The target is the Cthe-2314-like HEPN domain-containing protein from Faecalicoccus pleomorphus.

Target sequence: MNICVPYDKEYTDLLGLAVYSFEYYEGMIVDVISYYEPDFRTEYYRRKAMASSKLADKFETCKKYDQLEKYIEDFSSLVDRRNQLFHAHPVTHDGNQILNYQVNTDWEVCDFLWTKDELQSFLLTINRNIMSLSEFKSKLMK

Starting minibinder sequence: GVSFNLSNASEESQAEFEEKMNAAKDRYDRIAEEEGPDSEATKAAEDEYLDYAAIHSLITMILERRQ

Computed backbone of the complex, before any changes:
């Protein structure tokens, strides 16, 4: 007997690309910071493996390097969106199988739908930030 | 910024954005050499290049998964 999870292939392909691309981008940030702070990579991944609640603080302290501030801010601006994606749950919306995240505000609880368009926007921003960081990294190497 | 709808991903749009990306890269490189890497003109040219490059990369990733 097979158990089938309802899904849309194009949507799950975009989801996989977005999740993997974000993790690749995180790795690039860690590598670039390691040019400035030699043990950063080891300490960062040690904290990540421990699910440390202070992981974001490691990036914030590295803003003391003026040349890194822009790139750290670019990455940090996407962390909340990644967390919203990671904590989302499946829903059926207009006949489509997508993810929904409940957003809490001071006044209400509302839904944030991770539509194909939202995934594409997120992935596009990741791609742009990766290319910007790659240009900077090439300058560090020479 | 520049936007792109996933439903328009095709070999034709890939070629279109490759051409735009290459032209923007040439312009960015020229301006950076003439005005320095930190001028406002250089930063604006870099932003244009990065927008096209990101869209081109996205189209490429989508088409490769269709194969």
């Amino acid at each position: 007997m097979n158990i089938c999870v309802p899904y849309d292939k194009e949507y799950t392909d975009l989801l996989g690309l977005a999740v993997y691309s974000f993790e690749y981008y995180e790795g690039m940030i860690v590598d670039v910071i390691s040019y400035y702070e030699p043990d950063f990579r080891t300490e960062y991944y040690r904290r990540k493996a421990m699910a440390s609640s202070k992981l974001a603080d490691k990036f914030e302290t590295c803003k003391k390097y003026d040349q890194l501030e822009k790139y750290i801010e670019d990455f940090s601006s996407l962390v909340d969106r990644r967390n919203q994606l990671f904590h989302a749950h499946p829903v059926t919306h207009d006949g489509n199988q997508i993810l929904n995240y409940q957003v809490n505000t001071d006044w209400e609880v509302c839904d944030f739908l991770w539509t194909k368009d939202e995934l594409q926007s997120f992935l596009l921003t990741i791609n742009r930030n990766i290319m910007s960081l790659s240009e900077f990294k090439s300058k560090l190497m020479k | 910024g520049v936007s792109f709808n996933l439903s328009n991903a095709s070999e034709e749009s890939q070629a279109e954005f490759e051409e735009k990306m290459n032209a923007a890269k040439d312009r960015y490189d020229r301006i950076a050499e003439e005005e320095g890497p930190d001028s406002e003109a250089t930063k604006a040219a870099e932003d244009e290049y990065l927008d096209y490059a990101a869209i081109h990369s996205l189209i490429t990733m989508i088409l490769e998964r269709r194969q």

All structures and binding outcomes here come from computation rather than measurement.

Problem: Asp51, in helix 2 of the binder, forms a salt bridge with target Arg128. Summarise the predicted binding consequence of Asp51Tyr.

Solution: Reduced binding is predicted, and no reliable bound arrangement emerges. A neutral ring cannot supply the charge that pairs with arginine, which probably explains the loss. The starting binder remains the parent sequence, the best so far and the basis for the next design.

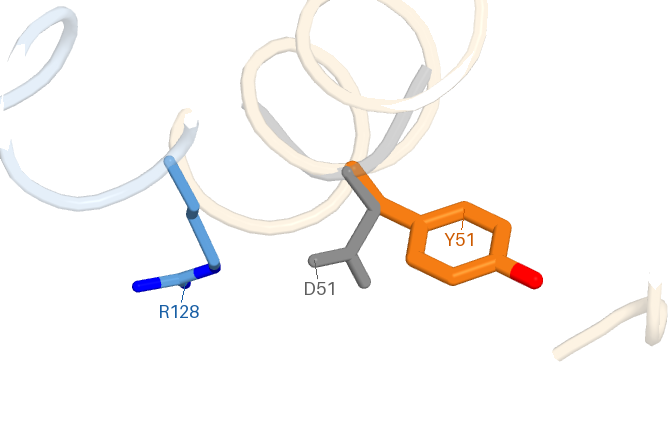
Asp51Tyr laid onto the parent's pose beside target Arg128, with the old side chain gray, the new one orange and the target blue. Dashes in these pictures mark polar contacts in a single prediction; a bond that most other predictions lack is treated as absent in the text.

Problem: Binder Ala54, in helix 2, rests against target Asn127 and Arg128. State how Ala54Gln alters the interaction.

Solution: The predicted interaction is diminished, and the binder's placement becomes uncertain. Glutamine may be too long or too polar for this closely packed spot. Ala54 stays.

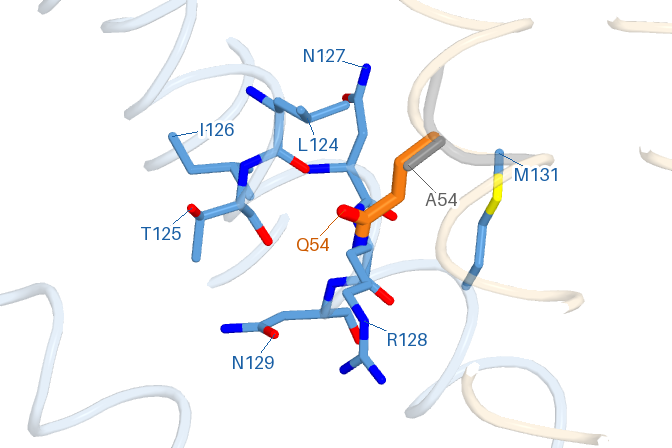
Ala54Gln laid onto the parent's pose, among target residues including Leu124, Asn127, Arg128 and Met131.

Problem: Binder Glu46, in helix 2, only grazes target Glu135. Does Glu46His weaken or strengthen the association?

Solution: It is predicted to strengthen it. His46 lies against Glu135 and forms a hydrogen bond with it. The likely benefit is that an acid facing another acid gives way to a hydrogen-bond donor. This design becomes the parent sequence.

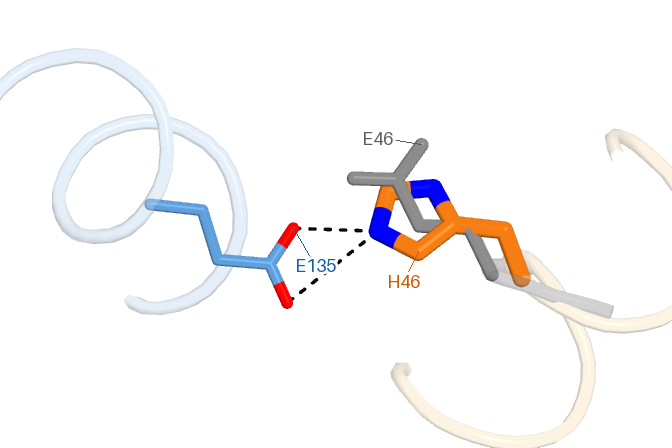
Glu46His beside target Glu135.

Problem: Ser7, in a binder loop, has no lasting contact with the target. Rank Ser7Tyr against the parent sequence: which binds more strongly?

Solution: The variant appears stronger in the prediction. Tyr7 packs against target Glu10, Leu14 and Lys116 and hydrogen-bonds to the Lys116 backbone. Binder Leu6 also gains contact with target Leu124, and binder Ile62 with target Leu14. Tyrosine seems to span a gap that serine cannot, offering both a packing surface and a polar group. Tyr7 is carried forward.

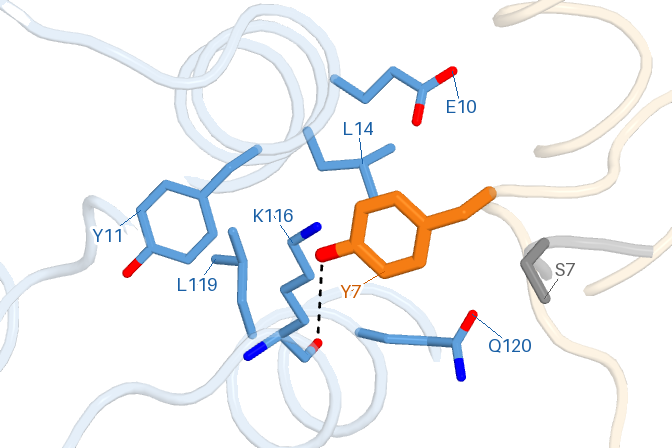
Ser7Tyr with target residues including Glu10, Leu14, Lys116 and Gln120.

Problem: Binder Leu50, in helix 2, lies against target Arg128, Met131 and Ser132. What happens to binding with Leu50Phe?

Solution: Predicted binding gets much weaker, with no dependable model of the complex. Both side chains are hydrophobic, so the trouble is probably the size and rigid shape of the ring against the target helix. Leu50 is kept.

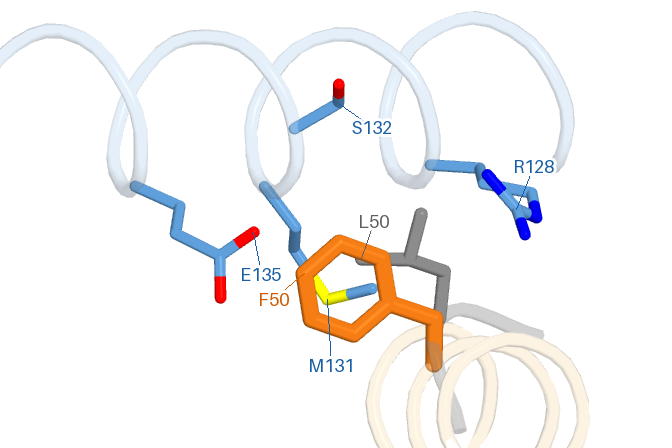
Leu50Phe with target Arg128, Met131, Ser132 and Glu135.

Problem: Binder His56, in helix 2, makes no consistent target contact. Summarise the binding consequence of His56Tyr.

Solution: Predicted binding is essentially unaltered. Tyr56 does not engage the target either, which presumably explains why the replacement matters so little. The parent sequence stands.

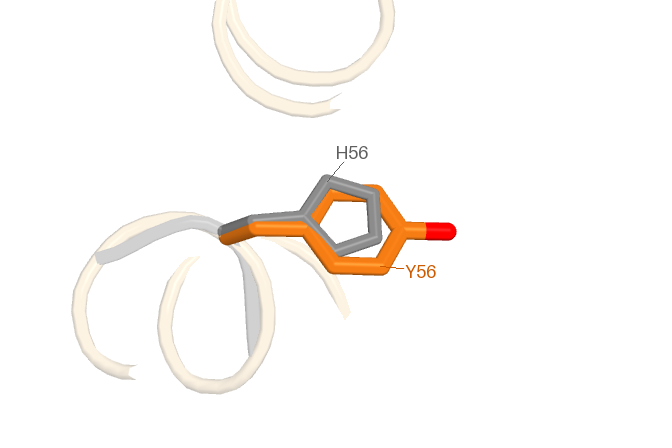
His56Tyr, with no target residue near enough to draw.

Problem: Binder Ala54 sits in helix 2 against target Asn127 and Arg128. State how Ala54Val alters the interaction.

Solution: The modelled interaction is enhanced. Val54 keeps those neighbours and also reaches target Met131. Elsewhere, target Gln120 gains packing from binder Tyr7 but loses packing from Leu6 and a hydrogen bond from the Phe4 backbone, while binder Leu50 loses contact with Met131. A compact, nonpolar branch plausibly fills space that alanine leaves open and that glutamine suits poorly. Val54 joins the parent sequence.

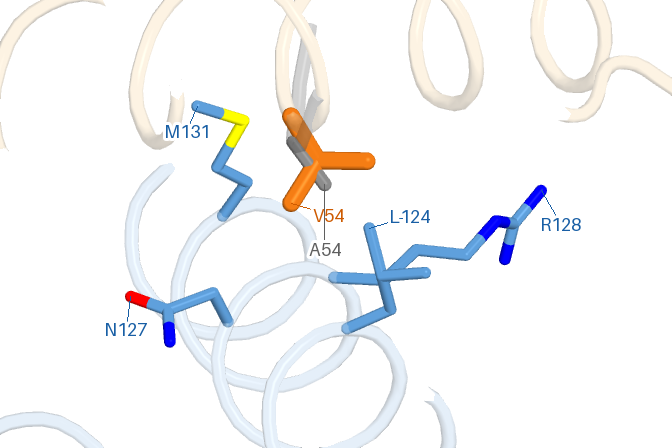
Ala54Val with target Leu124, Asn127, Arg128 and Met131.

Problem: Leu6, in the binder loop, touches target Leu124 and hydrogen-bonds through its backbone to target Gln120. Does Leu6Ala weaken or strengthen the association?

Solution: It greatly weakens the predicted association, leaving the binder without a well-defined position. Alanine has the same backbone groups, so the likely cause is the loss of hydrophobic bulk that seats the loop against Leu124. Leu6 stays.

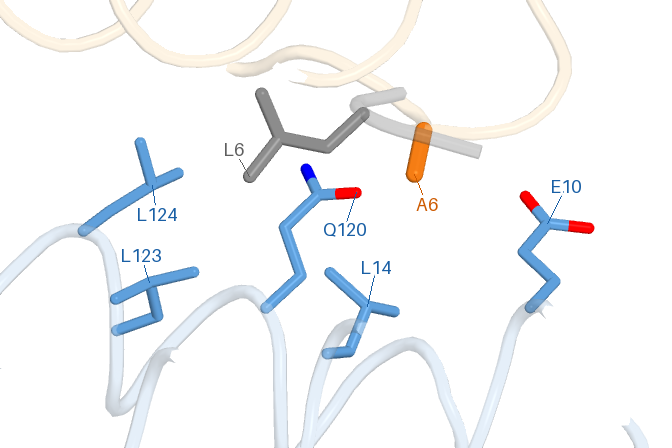
Leu6Ala with target residues including Leu14, Gln120, Leu123 and Leu124.

Problem: Binder Phe4, also in the loop, now just brushes target Gln120. Which binds more strongly, Phe4Leu or the parent sequence?

Solution: The parent sequence, by a wide predicted margin, and it is retained. The variant cannot be placed reliably on the target. So faint a contact does not explain the loss, although the aromatic ring might support the shape of the binder's own loop.

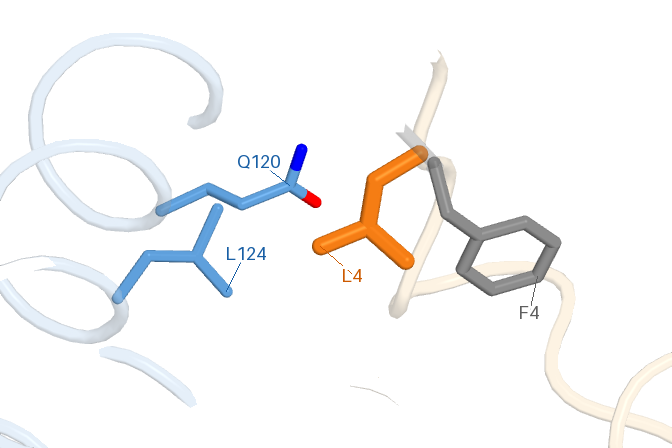
Phe4Leu with target Gln120 and Leu124.

Problem: Binder loop residue Leu6 meets target Leu124, with its backbone bonded to target Gln120. What happens to binding if we go with Leu6Tyr?

Solution: Computed binding gets far weaker, and no convincing bound structure results. Since alanine also fares badly, the site seems to need a hydrophobic side chain of about leucine's size and shape. The replacement is dropped.

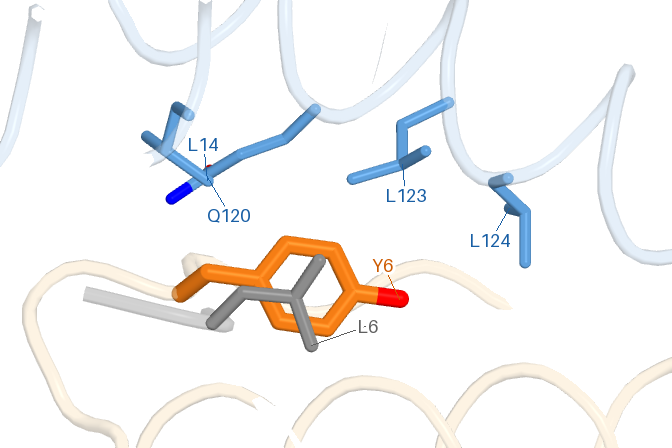
Leu6Tyr with target Leu14, Gln120, Leu123 and Leu124.

Problem: Binder Ile55, in helix 2, makes only glancing contact with target Leu124. Summarise the binding consequence of Ile55Phe.

Solution: Reduced binding is expected. Phe55 and binder Val54 now both pack against Leu124. Target Gln120 regains its hydrogen bond to the binder's Phe4 backbone and its packing with Leu6, but loses Tyr7. The added contacts do not account for the decline; perhaps the ring nudges the binder into a poorer overall fit. Ile55 remains.

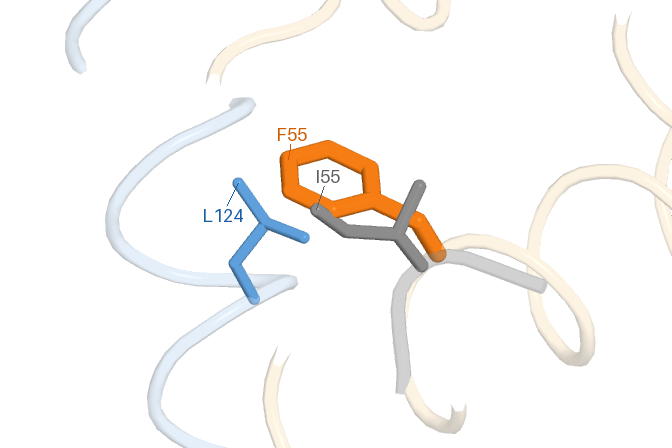
Ile55Phe beside target Leu124.

Problem: Binder Arg65, late in helix 2, forms a salt bridge with target Asp13 and leans on target Leu17. State how Arg65Ile alters the interaction.

Solution: The predicted interaction is enhanced. Ile65 gives up the salt bridge and packs against Asp13 and Leu17. A compact hydrophobic group beside Leu17 may be worth more than a charge pair that must compete with water and restrain a flexible arginine. Ile65 is carried forward.

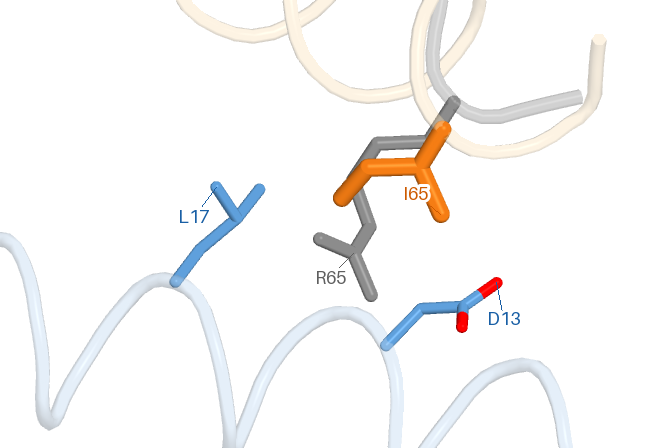
Arg65Ile with target Asp13 and Leu17.

Problem: Asn5, in the binder loop, has marginal contact with target Gln120. Does Asn5Asp weaken or strengthen the association?

Solution: It sharply weakens the computed association, even though Asp5 forms a salt bridge with target Lys116. The contacts leave this unexplained. The new charge might disturb the loop or be costly to remove from water. Asn5 is kept.

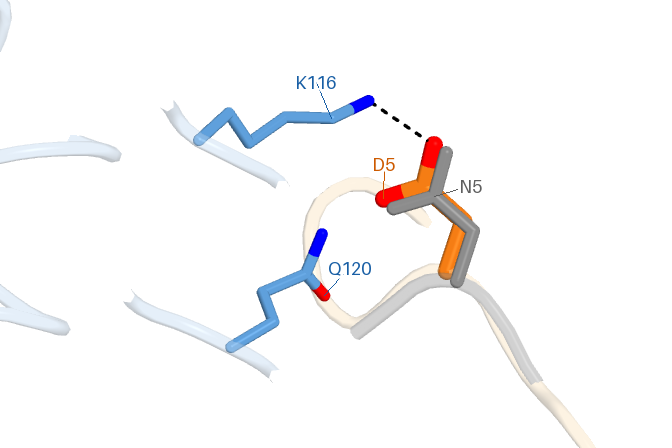
Asn5Asp with target Lys116 and Gln120.

Problem: Binder Ser57, in helix 2, scarcely reaches target Met131. Rank Ser57Tyr against the parent sequence: which binds more strongly?

Solution: Neither; they look about equivalent in the prediction. Tyr57 does settle against Met131, but binder Ala53 and Val54 are close to that methionine too, so further cover may add little. The parent sequence is unchanged.

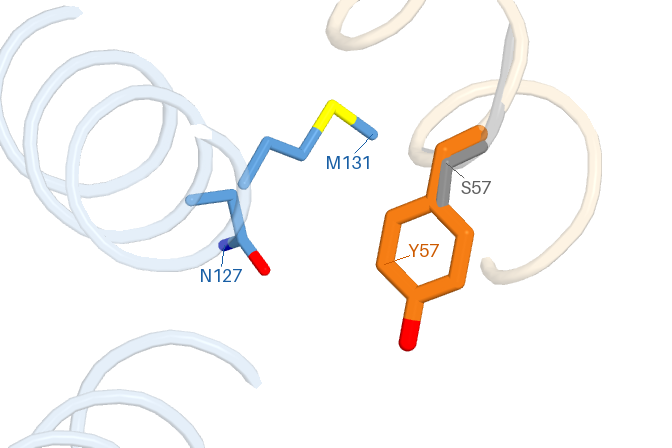
Ser57Tyr with target Asn127 and Met131.

Problem: Binder Glu35, in helix 1, has no persistent contact with the target. What happens to binding with Glu35His?

Solution: Very little; predicted binding is roughly unchanged. His35 also stays clear of the target. Unlike the same replacement at position 46, it has no partner across the interface, which is probably why it makes no clear difference. Glu35 stays.

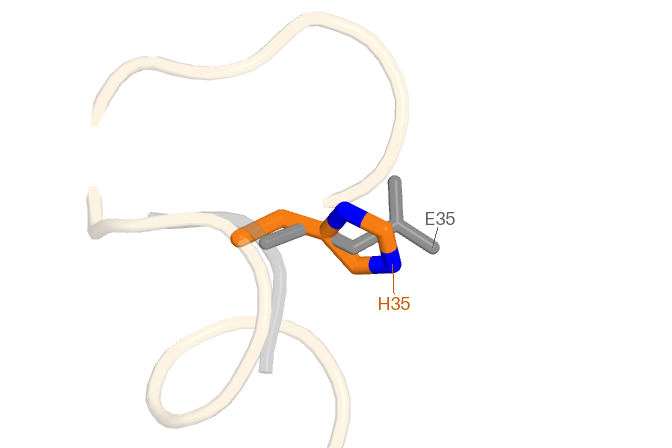
Glu35His, with no target residue close enough to show.

Problem: Binder Ile65, in helix 2, rests on target Asp13 and Leu17. Summarise the binding consequence of Ile65Tyr.

Solution: Binding is predicted to fall. Tyr65 touches Asp13 but not Leu17, and binder Met61 loses its contact with Leu17 as well. The ring seems too bulky to let this end of the helix sit closely on the target's leucine. Ile65 is retained.

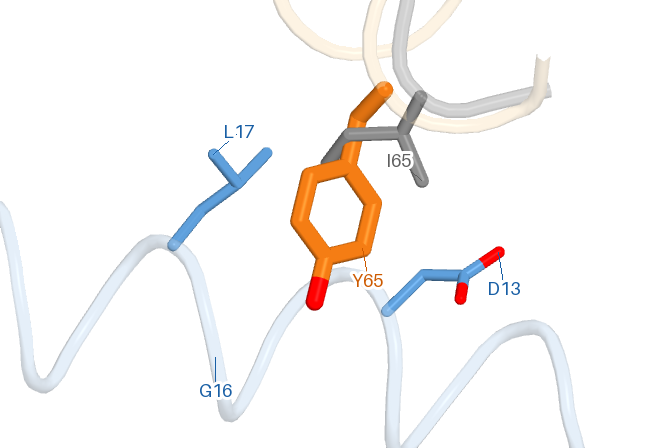
Ile65Tyr with target Asp13, Gly16 and Leu17.

Problem: Binder Val54, in helix 2, contacts target Asn127, Arg128 and Met131. State how Val54Ala alters the interaction.

Solution: The modelled interaction is diminished. Ala54 no longer reaches Met131, and binder Asp47 loses a backbone hydrogen bond to Arg128. Binder Leu50 picks up target Met131 and Ser132, apparently without making up the difference. This supports the idea that valine fills useful space, and Val54 stays.

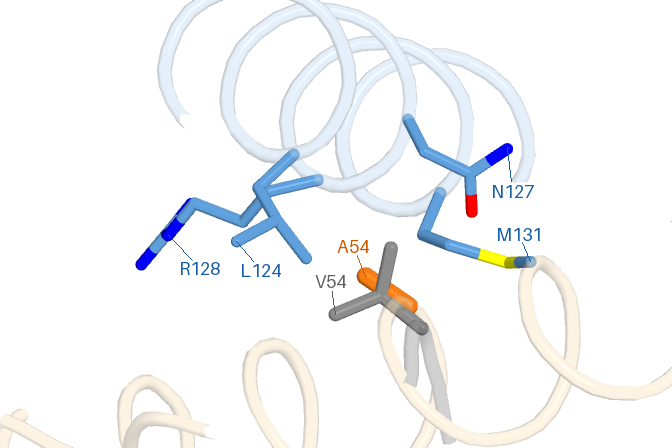
Val54Ala with target Leu124, Asn127, Arg128 and Met131.

Problem: Binder loop residue Tyr7 lies against target Glu10, Leu14, Lys116 and Gln120 and hydrogen-bonds to the Lys116 backbone. Which binds more strongly, Tyr7Trp or the parent sequence?

Solution: The parent sequence is predicted to bind far more strongly. Trp7 keeps only the packing against Lys116, although binder Leu6 regains packing with Gln120. The larger ring system probably fits the site poorly, and it lacks tyrosine's hydroxyl. Tyr7 is kept.

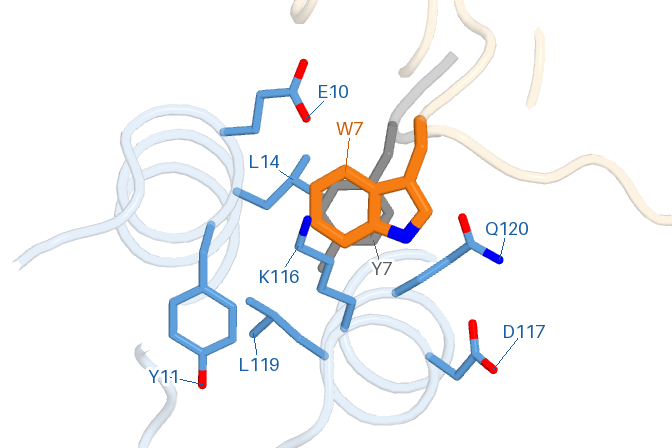
Tyr7Trp with target residues including Glu10, Leu14, Lys116 and Gln120.

The best design overall combines Ser7Tyr, Glu46His, Ala54Val and Arg65Ile. It is predicted to bind far better than the starting binder, and its interface is modelled with confidence.

Final sequence: GVSFNLYNASEESQAEFEEKMNAAKDRYDRIAEEEGPDSEATKAAHDEYLDYAVIHSLITMILEIRQ

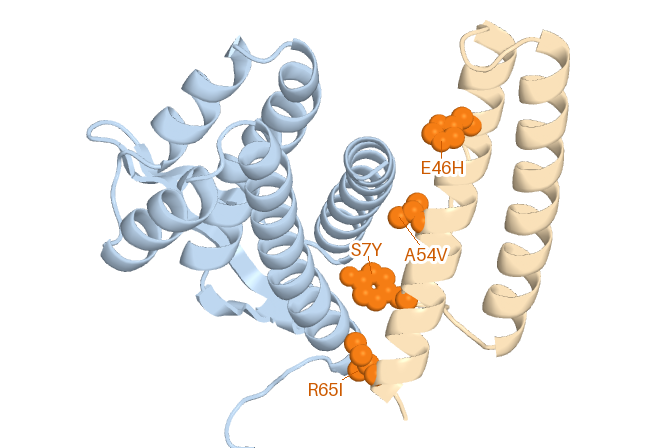
The whole final complex, with the target pale blue, the binder pale orange and the side chains that differ from the start as orange spheres.

For this target, the predictions favor a binder that lays a loop and a helix across its helical surface. In the loop, they favor tyrosine at position 7, reaching target Glu10, Leu14, Lys116 and Gln120, and leucine at position 6, against target Leu14 and Leu124. Binder Phe4 and Asn5 are worth keeping despite their slight contacts.

Along helix 2, the favored polar residues are histidine at 46, facing target Glu135, and aspartate at 51, facing target Arg128. The favored packing residues are aliphatic and moderate in size: leucine at 50 on target Arg128, valine at 54 reaching target Met131, and isoleucine at 65 beside target Leu17. Binder Asp47 also pairs with Arg128, and Ala53, Leu58, Met61 and Ile62 complete the modelled nonpolar face, though no replacement tests these positions.

The predictions argue against aromatic rings at binder positions 6, 50, 51, 55 and 65, tryptophan at 7, alanine at 6, glutamine at 54, leucine at 4 and aspartate at 5. The replacements at 35, 56 and 57 make little difference. Overall, they favor side chains that match the available space over those that merely add bulk or another salt bridge.